User: The target is endoribonuclease YoeB from Lactobacillales: MNVIWSDESWKDFEYWLDNDKKISKRIRKLIKNTRCTPFEGIGKPEPLKGDMSGLWSRRITNEHRFIYFIDDNGLNIVSVRFHYFD

The starting antibody Fv, numbered sequentially along each chain, is: VH: EVQLVQSGAEVKKPGESLKISCKGSGYTFTTYFIGWVRQMPGKGLEWMGDILPAFSFITYSEKFKVQVTISADKSISTAYLQWSSLKASDTAMYYCARSLRTKWIHSRGLFDYWGQGTLVTVSS VL: DIVMTQTPLSLSVTPGQPASISCRSSQSLLNMFGYNPLHWYLQKPGQSPQLLIYKVSNRASGVPDRFSGSGSGTDFTLKISRVEAEDVGVYYCSQTFGNTATFGQGTKVEIK

Predicted starting complex, target first:
């Protein structure tokens, strides 16, 4: 499964690499697990609802979420920072 | 019913800017990819790129990546295609189209609904 | 990029007779989920394209059952069992496996 980053999600991942090794390691684990089992596994994977339907969320921390979607190409990482559910 | 309504035909000169629009209705606009497709006069279809409005997640074809800007305004359920400086070679029909998806997978570029097209003519 | 090649590029058909259009991809379209993201569109004269067949063999809503699709890997076929006057236009195959969607050159279908 290919992994595709948006410019924003890559920028946020670089922030974690520079500022918090625990969070960056957690994100790598989430990516590895999501590549194997896109809709189940670690981080309590849940489909987003409402105007974000079609996206999926896994927990990085209480404060931060791993937001992604799956297409014919593979795993697309939308966000790895903050909790955007409004 | 699902509809995509595009802005009207444009006649422009080389070097001018242009922003054309595609308004979606009859579905939750933010949750589907909207793609842009070019059809040059007498030619086939070319995918230019797409956007998922919920997060402004944008992908460009390499061919069009520096030539156009794709954007959306979620508050009015509208996607945009924009040129900063038009060329005569930009003369074409431009379609927006909605990508099909399931609960699990986005089939980006699999277009179940199309706009009516916007004819852009660039001539001196 | 994945190149999609259609044959023939033009087809003239007697009403009521079958028609067949071939689409070949430059590489296999079978993805890790076990399906081929290969689709067919019809663009009638003066109209926007419309979806006919998706994922090889699934008819879109409202598409008559005289249209069928088959194939796998690199070779795909659209068949019209009995061509009608309303079927004239340009048929495009399309793939969505790669990072960039691509279309075939189109096949113009006309009535004799």

Model: Every structure and change in binding here is a prediction, not a measurement.

User: I'm planning to introduce heavy W104R. What happens to binding?

Model: Heavy W104, in CDR-H3, rests against target F39 and W56. Predicted binding increases, making this the running best. Arginine keeps only the F39 contact, and light N99 loses a hydrogen bond to target N73. The contacts don't explain the gain, though positive charge may suit this acidic site.

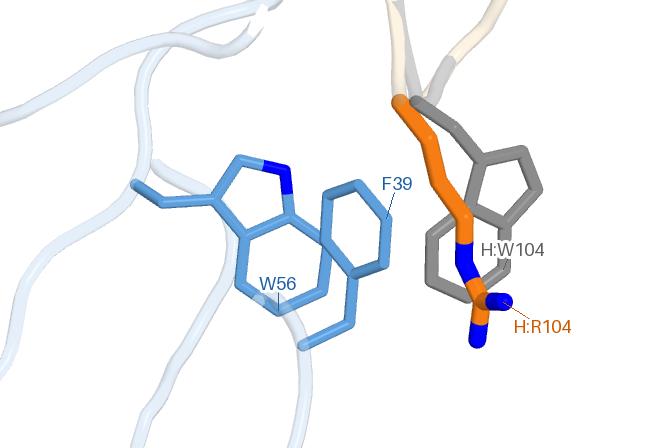
Heavy W104R beside target F39 and W56, with the old side chain gray, the new one orange and target residues blue. These views use one predicted model apiece and draw its polar contacts as dashes; only those that persist from model to model count as bonds in the text.

User: What's the binding outcome of heavy R101S/I105V?

Model: In CDR-H3, R101 grazes target S53 and G54, while I105 lies against target I70 and D71. A reduction is predicted. Serine makes no lasting contact and valine keeps only I70. Shorter reach may be responsible, at either position.

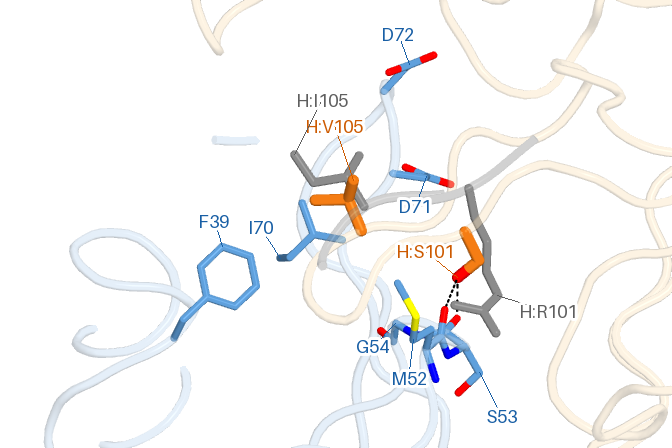
Heavy R101S/I105V near target S53, G54, I70 and D71.

User: Following light N31G, how does the binder compare with the running best?

Model: Light N31, in CDR-L1, only brushes target D72. The variant is expected to bind comparably and is not kept. Glycine loses that touch, which probably contributes little here, while heavy S107 gains a hydrogen bond to D72.

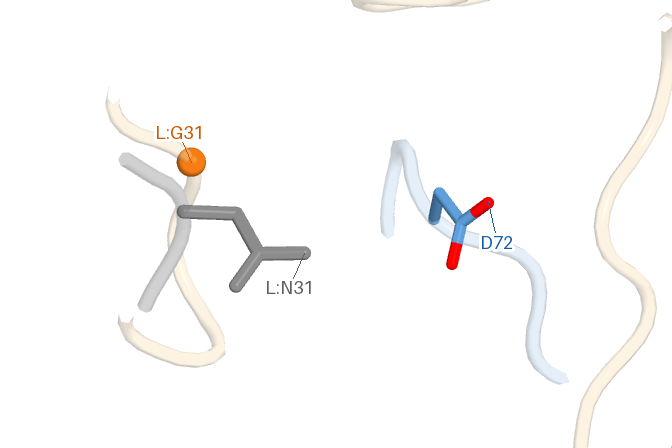
Light N31G beside target D72.

User: What's the binding verdict on heavy R104K/H106G?

Model: Heavy R104 touches target F39. Heavy H106, also in CDR-H3, sits against target F69, hydrogen-bonds to the target's G54 backbone and pairs backbone to backbone with its I70. The prediction is unfavorable: much weaker binding. No reliable bound arrangement emerges, so contacts cannot show which replacement is responsible.

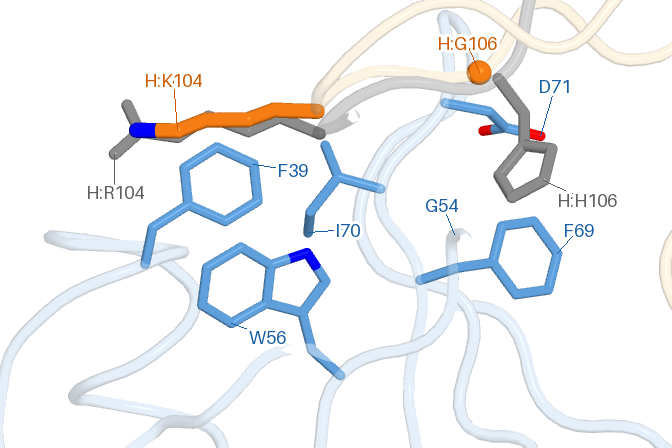
Heavy R104K/H106G near target F39, G54, F69 and I70.

User: Suppose I introduce heavy T31I/H106G. What happens to binding?

Model: Heavy T31, in CDR-H1, meets target D51, M52 and S53, while heavy H106 engages target G54, F69 and I70. Computed binding decreases sharply. Isoleucine loses S53, and glycine forms backbone bonds with target I70 and D72 but gives up G54 and F69. The missing ring is a plausible cause, though this round doesn't isolate it.

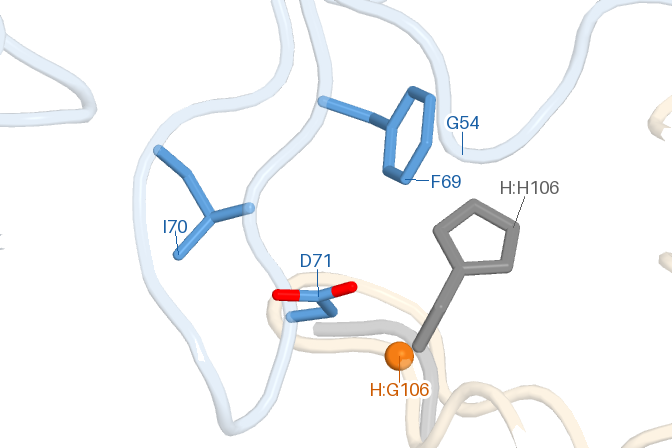
Heavy H106G with target G54, F69, I70 and D71.

User: What's the outcome of light Y35F?

Model: Light Y35, in CDR-L1, leans on target D72 and hydrogen-bonds to it. No meaningful shift is predicted, so tyrosine stays. Phenylalanine retains the packing without the bond, and heavy S107 bonds to D72, suggesting the hydroxyl is dispensable.

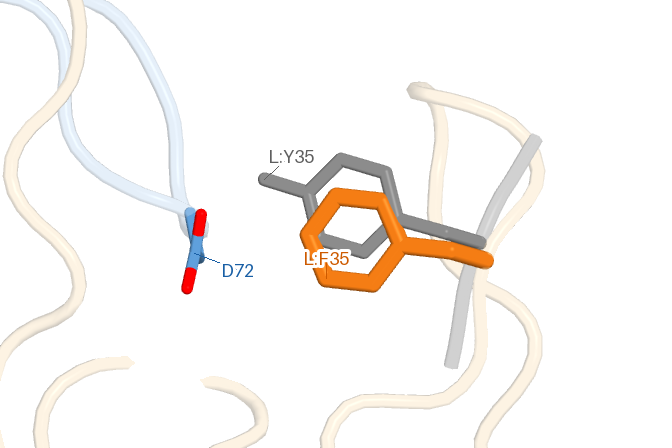
Light Y35F beside target D72.

User: With heavy H106G/light M32Y, how does the binder compare?

Model: Heavy H106 contacts target G54, F69 and I70, and light M32, in CDR-L1, touches target M1. The variant is predicted to bind far worse than the running best. Its placement is too uncertain to read contacts from, but it shares heavy H106G with the earlier large losses.

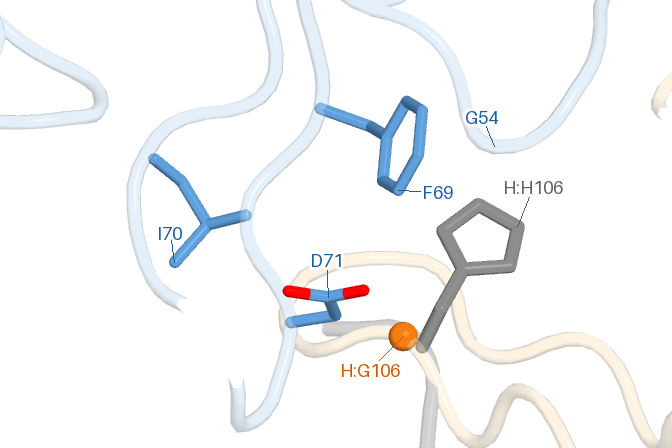
Heavy H106G among target G54, F69, I70 and D71.

User: What's the verdict on heavy I105G/H106G?

Model: Together these neighbors cover target G54 and the stretch from F69 to D71. The verdict is unfavorable, with much weaker modelled binding. The glycines merely skim target G54 and I70, and heavy L52 leaves target F69. Removing both side chains probably costs packing and loosens the loop.

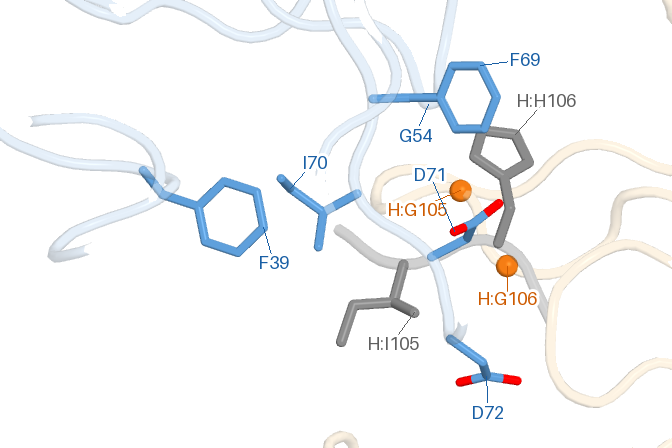
Heavy I105G/H106G near target G54, F69, I70 and D71.

User: If I introduce heavy T31H/light Y35R, what happens?

Model: Heavy T31 lies against target D51, M52 and S53, and light Y35 holds target D72. Predicted binding drops steeply. Histidine loses D51, and arginine finds no stable partner despite the nearby acid. Heavy T30 and H106 also lose their bonds to the target's D51 and G54 backbones. Either larger residue could be disturbing the fit.

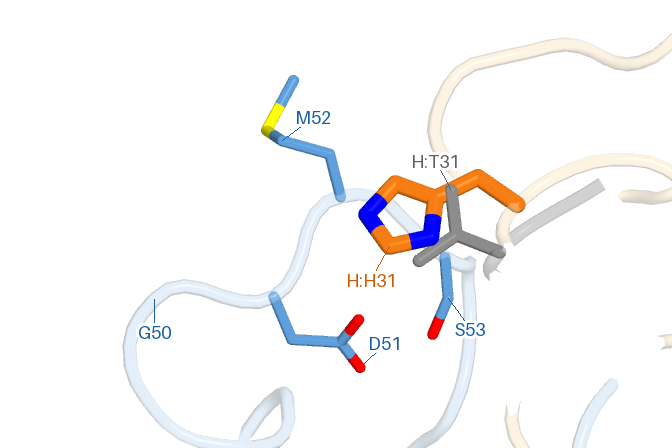
Heavy T31H beside target G50, D51, M52 and S53.

User: What's the binding outcome of heavy F29L/H106G?

Model: Heavy F29, in CDR-H1, has no regular target contact, whereas heavy H106 meets target G54, F69 and I70. The prediction is a reduction. Leucine makes no contact either, and glycine has only backbone bonds to target I70 and D72. The contacts don't clearly explain why this loss is milder than in the other H106G rounds.

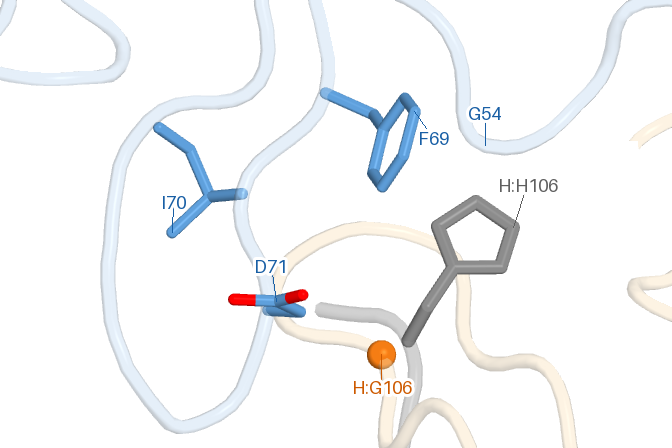
Heavy H106G facing target G54, F69, I70 and D71.

User: Following heavy T28Y, how does the binder compare with the running best?

Model: Heavy T28, in CDR-H1, just reaches target G50 and D51. Expected binding is comparable, so threonine remains. Tyrosine settles on no target residue, which suggests this peripheral position offers a ring little to do.

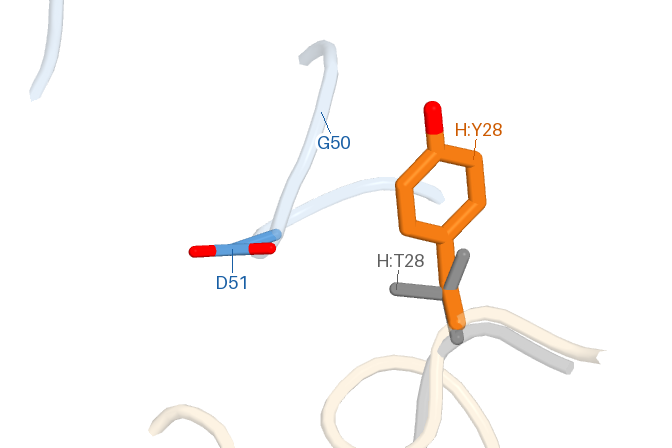
Heavy T28Y near target G50 and D51.

User: What's the verdict on heavy I105G alone?

Model: Heavy I105 presses against target I70 and D71. The result is unfavorable: weaker predicted binding. Glycine scarcely reaches I70, and heavy L52, F55 and H106 lose contacts with target F69, I67 and G54, respectively. Isoleucine's bulk seems to help seat the surrounding interface.

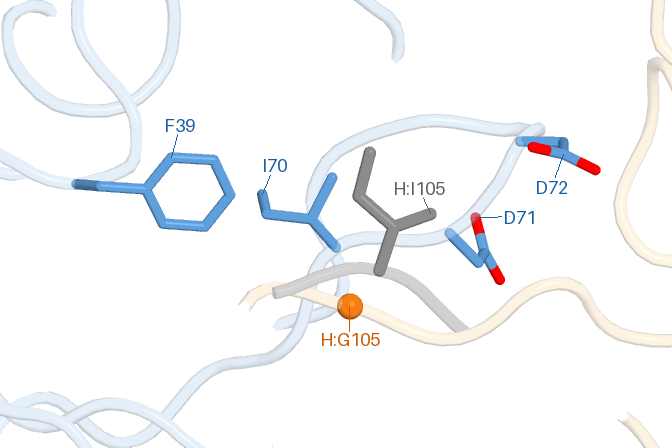
Heavy I105G with target F39, I70, D71 and D72.

User: I'm planning heavy H106G by itself. What happens to binding?

Model: The histidine side chain links target G54 and F69, while its backbone bonds to target I70. Computed binding decreases greatly. Glycine makes backbone bonds to target I70 and D72, but the side-chain contacts vanish and the binder shifts position. This replacement alone suffices for a large loss, probably because the ring anchors CDR-H3.

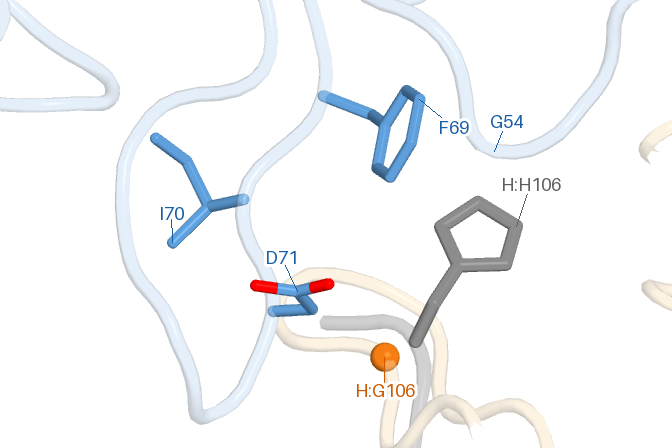
Heavy H106G alongside target G54, F69, I70 and D71.

User: What's the outcome of heavy R104K alone?

Model: Heavy R104 rests on target F39. No meaningful shift is expected, and arginine stays. Lysine keeps that contact, so either long, positive side chain appears to serve. That points to H106G as the cause of the loss with heavy R104K/H106G.

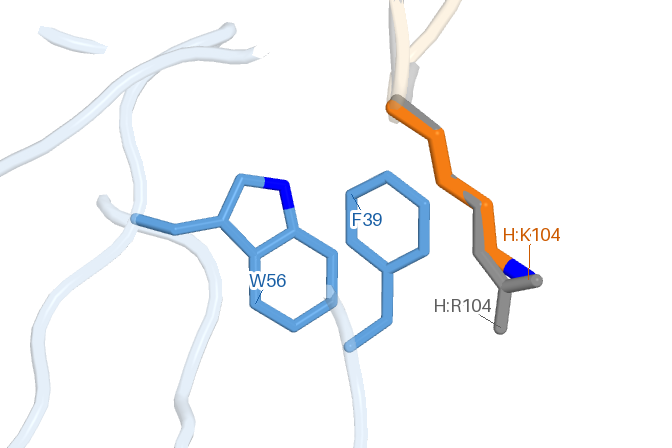
Heavy R104K beside target F39 and W56.

User: Following heavy H106F, how does the binder compare?

Model: Heavy H106 touches target F69 and bonds to the target's G54 and I70 backbones. The variant is predicted to bind better and becomes the running best. Phenylalanine lies against G54 and F69, with backbone bonds to target I70 and D72, while heavy R104 now reaches target W56. Filling this spot with a ring apparently matters more than histidine's side-chain hydrogen bond.

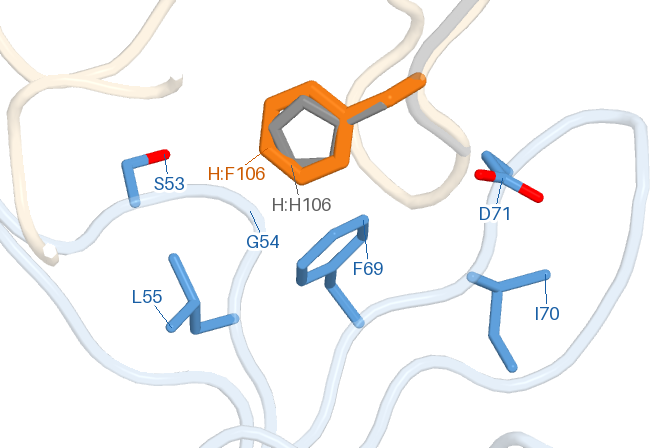
Heavy H106F among target G54, L55, F69 and I70.

User: What's the binding verdict on heavy F106V/light F97R?

Model: Heavy F106 engages target G54, F69, I70 and D72, while light F97, in CDR-L3, grazes target D72 and N73. The prediction is unfavorable: far weaker binding. Valine still touches G54 and F69 but loses the backbone bond to D72, and arginine gains a hydrogen bond to N73. Valine may fill the space poorly, but the two replacements aren't separated.

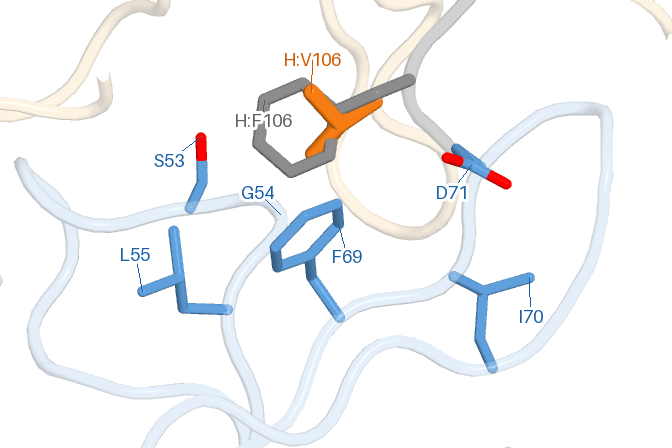
Heavy F106V among target G54, L55, F69 and I70.

User: I'm planning light M32Y/P37L. What happens to binding?

Model: In CDR-L1, M32 contacts target M1, and P37 only brushes target D72. Predicted binding increases, and both replacements are kept. Tyrosine stays on M1 and leucine settles against D72. Light K55 gains a salt bridge to D72 and light N31 bonds to its backbone, while light Y35 lets go of it. A closer fit around this aspartate may explain the gain, though neither replacement can be credited alone.

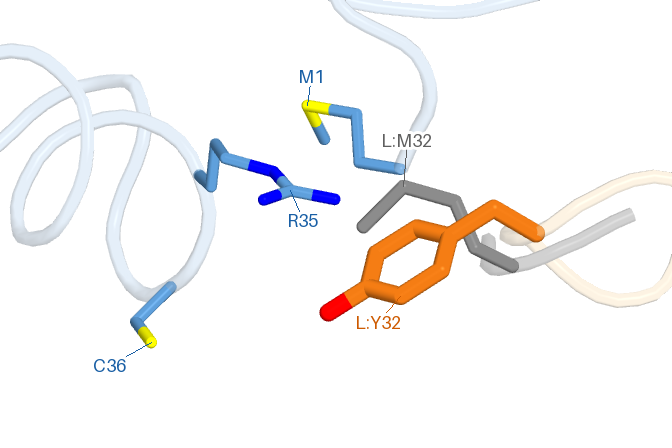
Light M32Y near target M1, R35 and C36.

User: Which design is best overall?

Model: It carries heavy W104R/H106F and light M32Y/P37L, and is predicted to bind far better than the start, with a confidently modelled interface. Its sequence is: VH: EVQLVQSGAEVKKPGESLKISCKGSGYTFTTYFIGWVRQMPGKGLEWMGDILPAFSFITYSEKFKVQVTISADKSISTAYLQWSSLKASDTAMYYCARSLRTKRIFSRGLFDYWGQGTLVTVSS VL: DIVMTQTPLSLSVTPGQPASISCRSSQSLLNYFGYNLLHWYLQKPGQSPQLLIYKVSNRASGVPDRFSGSGSGTDFTLKISRVEAEDVGVYYCSQTFGNTATFGQGTKVEIK

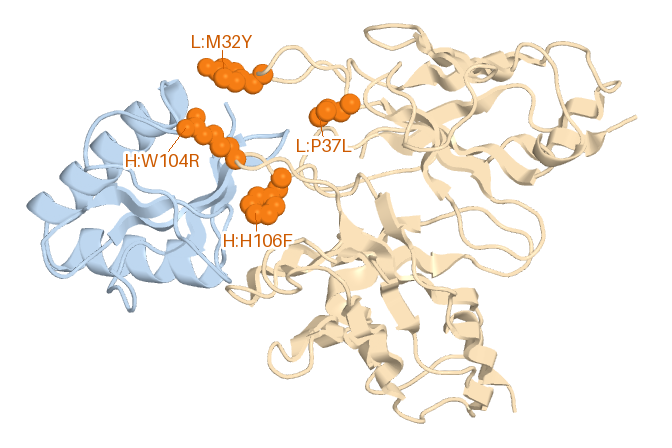
The final complex, with the target pale blue, the binder pale orange and side chains that differ from the start as orange spheres.

User: What does this target want from a binder?

Model: The predictions favor a CDR-H3 that pairs with the backbone of target I70 and D72. They prefer an aromatic ring at heavy 106 against target G54 and F69, phenylalanine over histidine. Beside it they favor isoleucine's bulk at heavy 105 and arginine or lysine at heavy 104, against target F39.

In the best model, heavy F33, L52, F55 and F57 cover a hydrophobic patch including target M52, L55, I67, F69 and V78. Heavy T30 and T31 hold the target's D51 loop, and heavy R108 forms a salt bridge with target D71, though none of these is varied alone. On the light chain, the predictions favor Y32 and L37 together, against target M1 and D72.

They argue against glycine at heavy 105 and especially heavy 106, and against the pairs heavy R101S/I105V, heavy T31H/light Y35R and heavy F106V/light F97R. Little is expected from heavy T28Y, light N31G or light Y35F.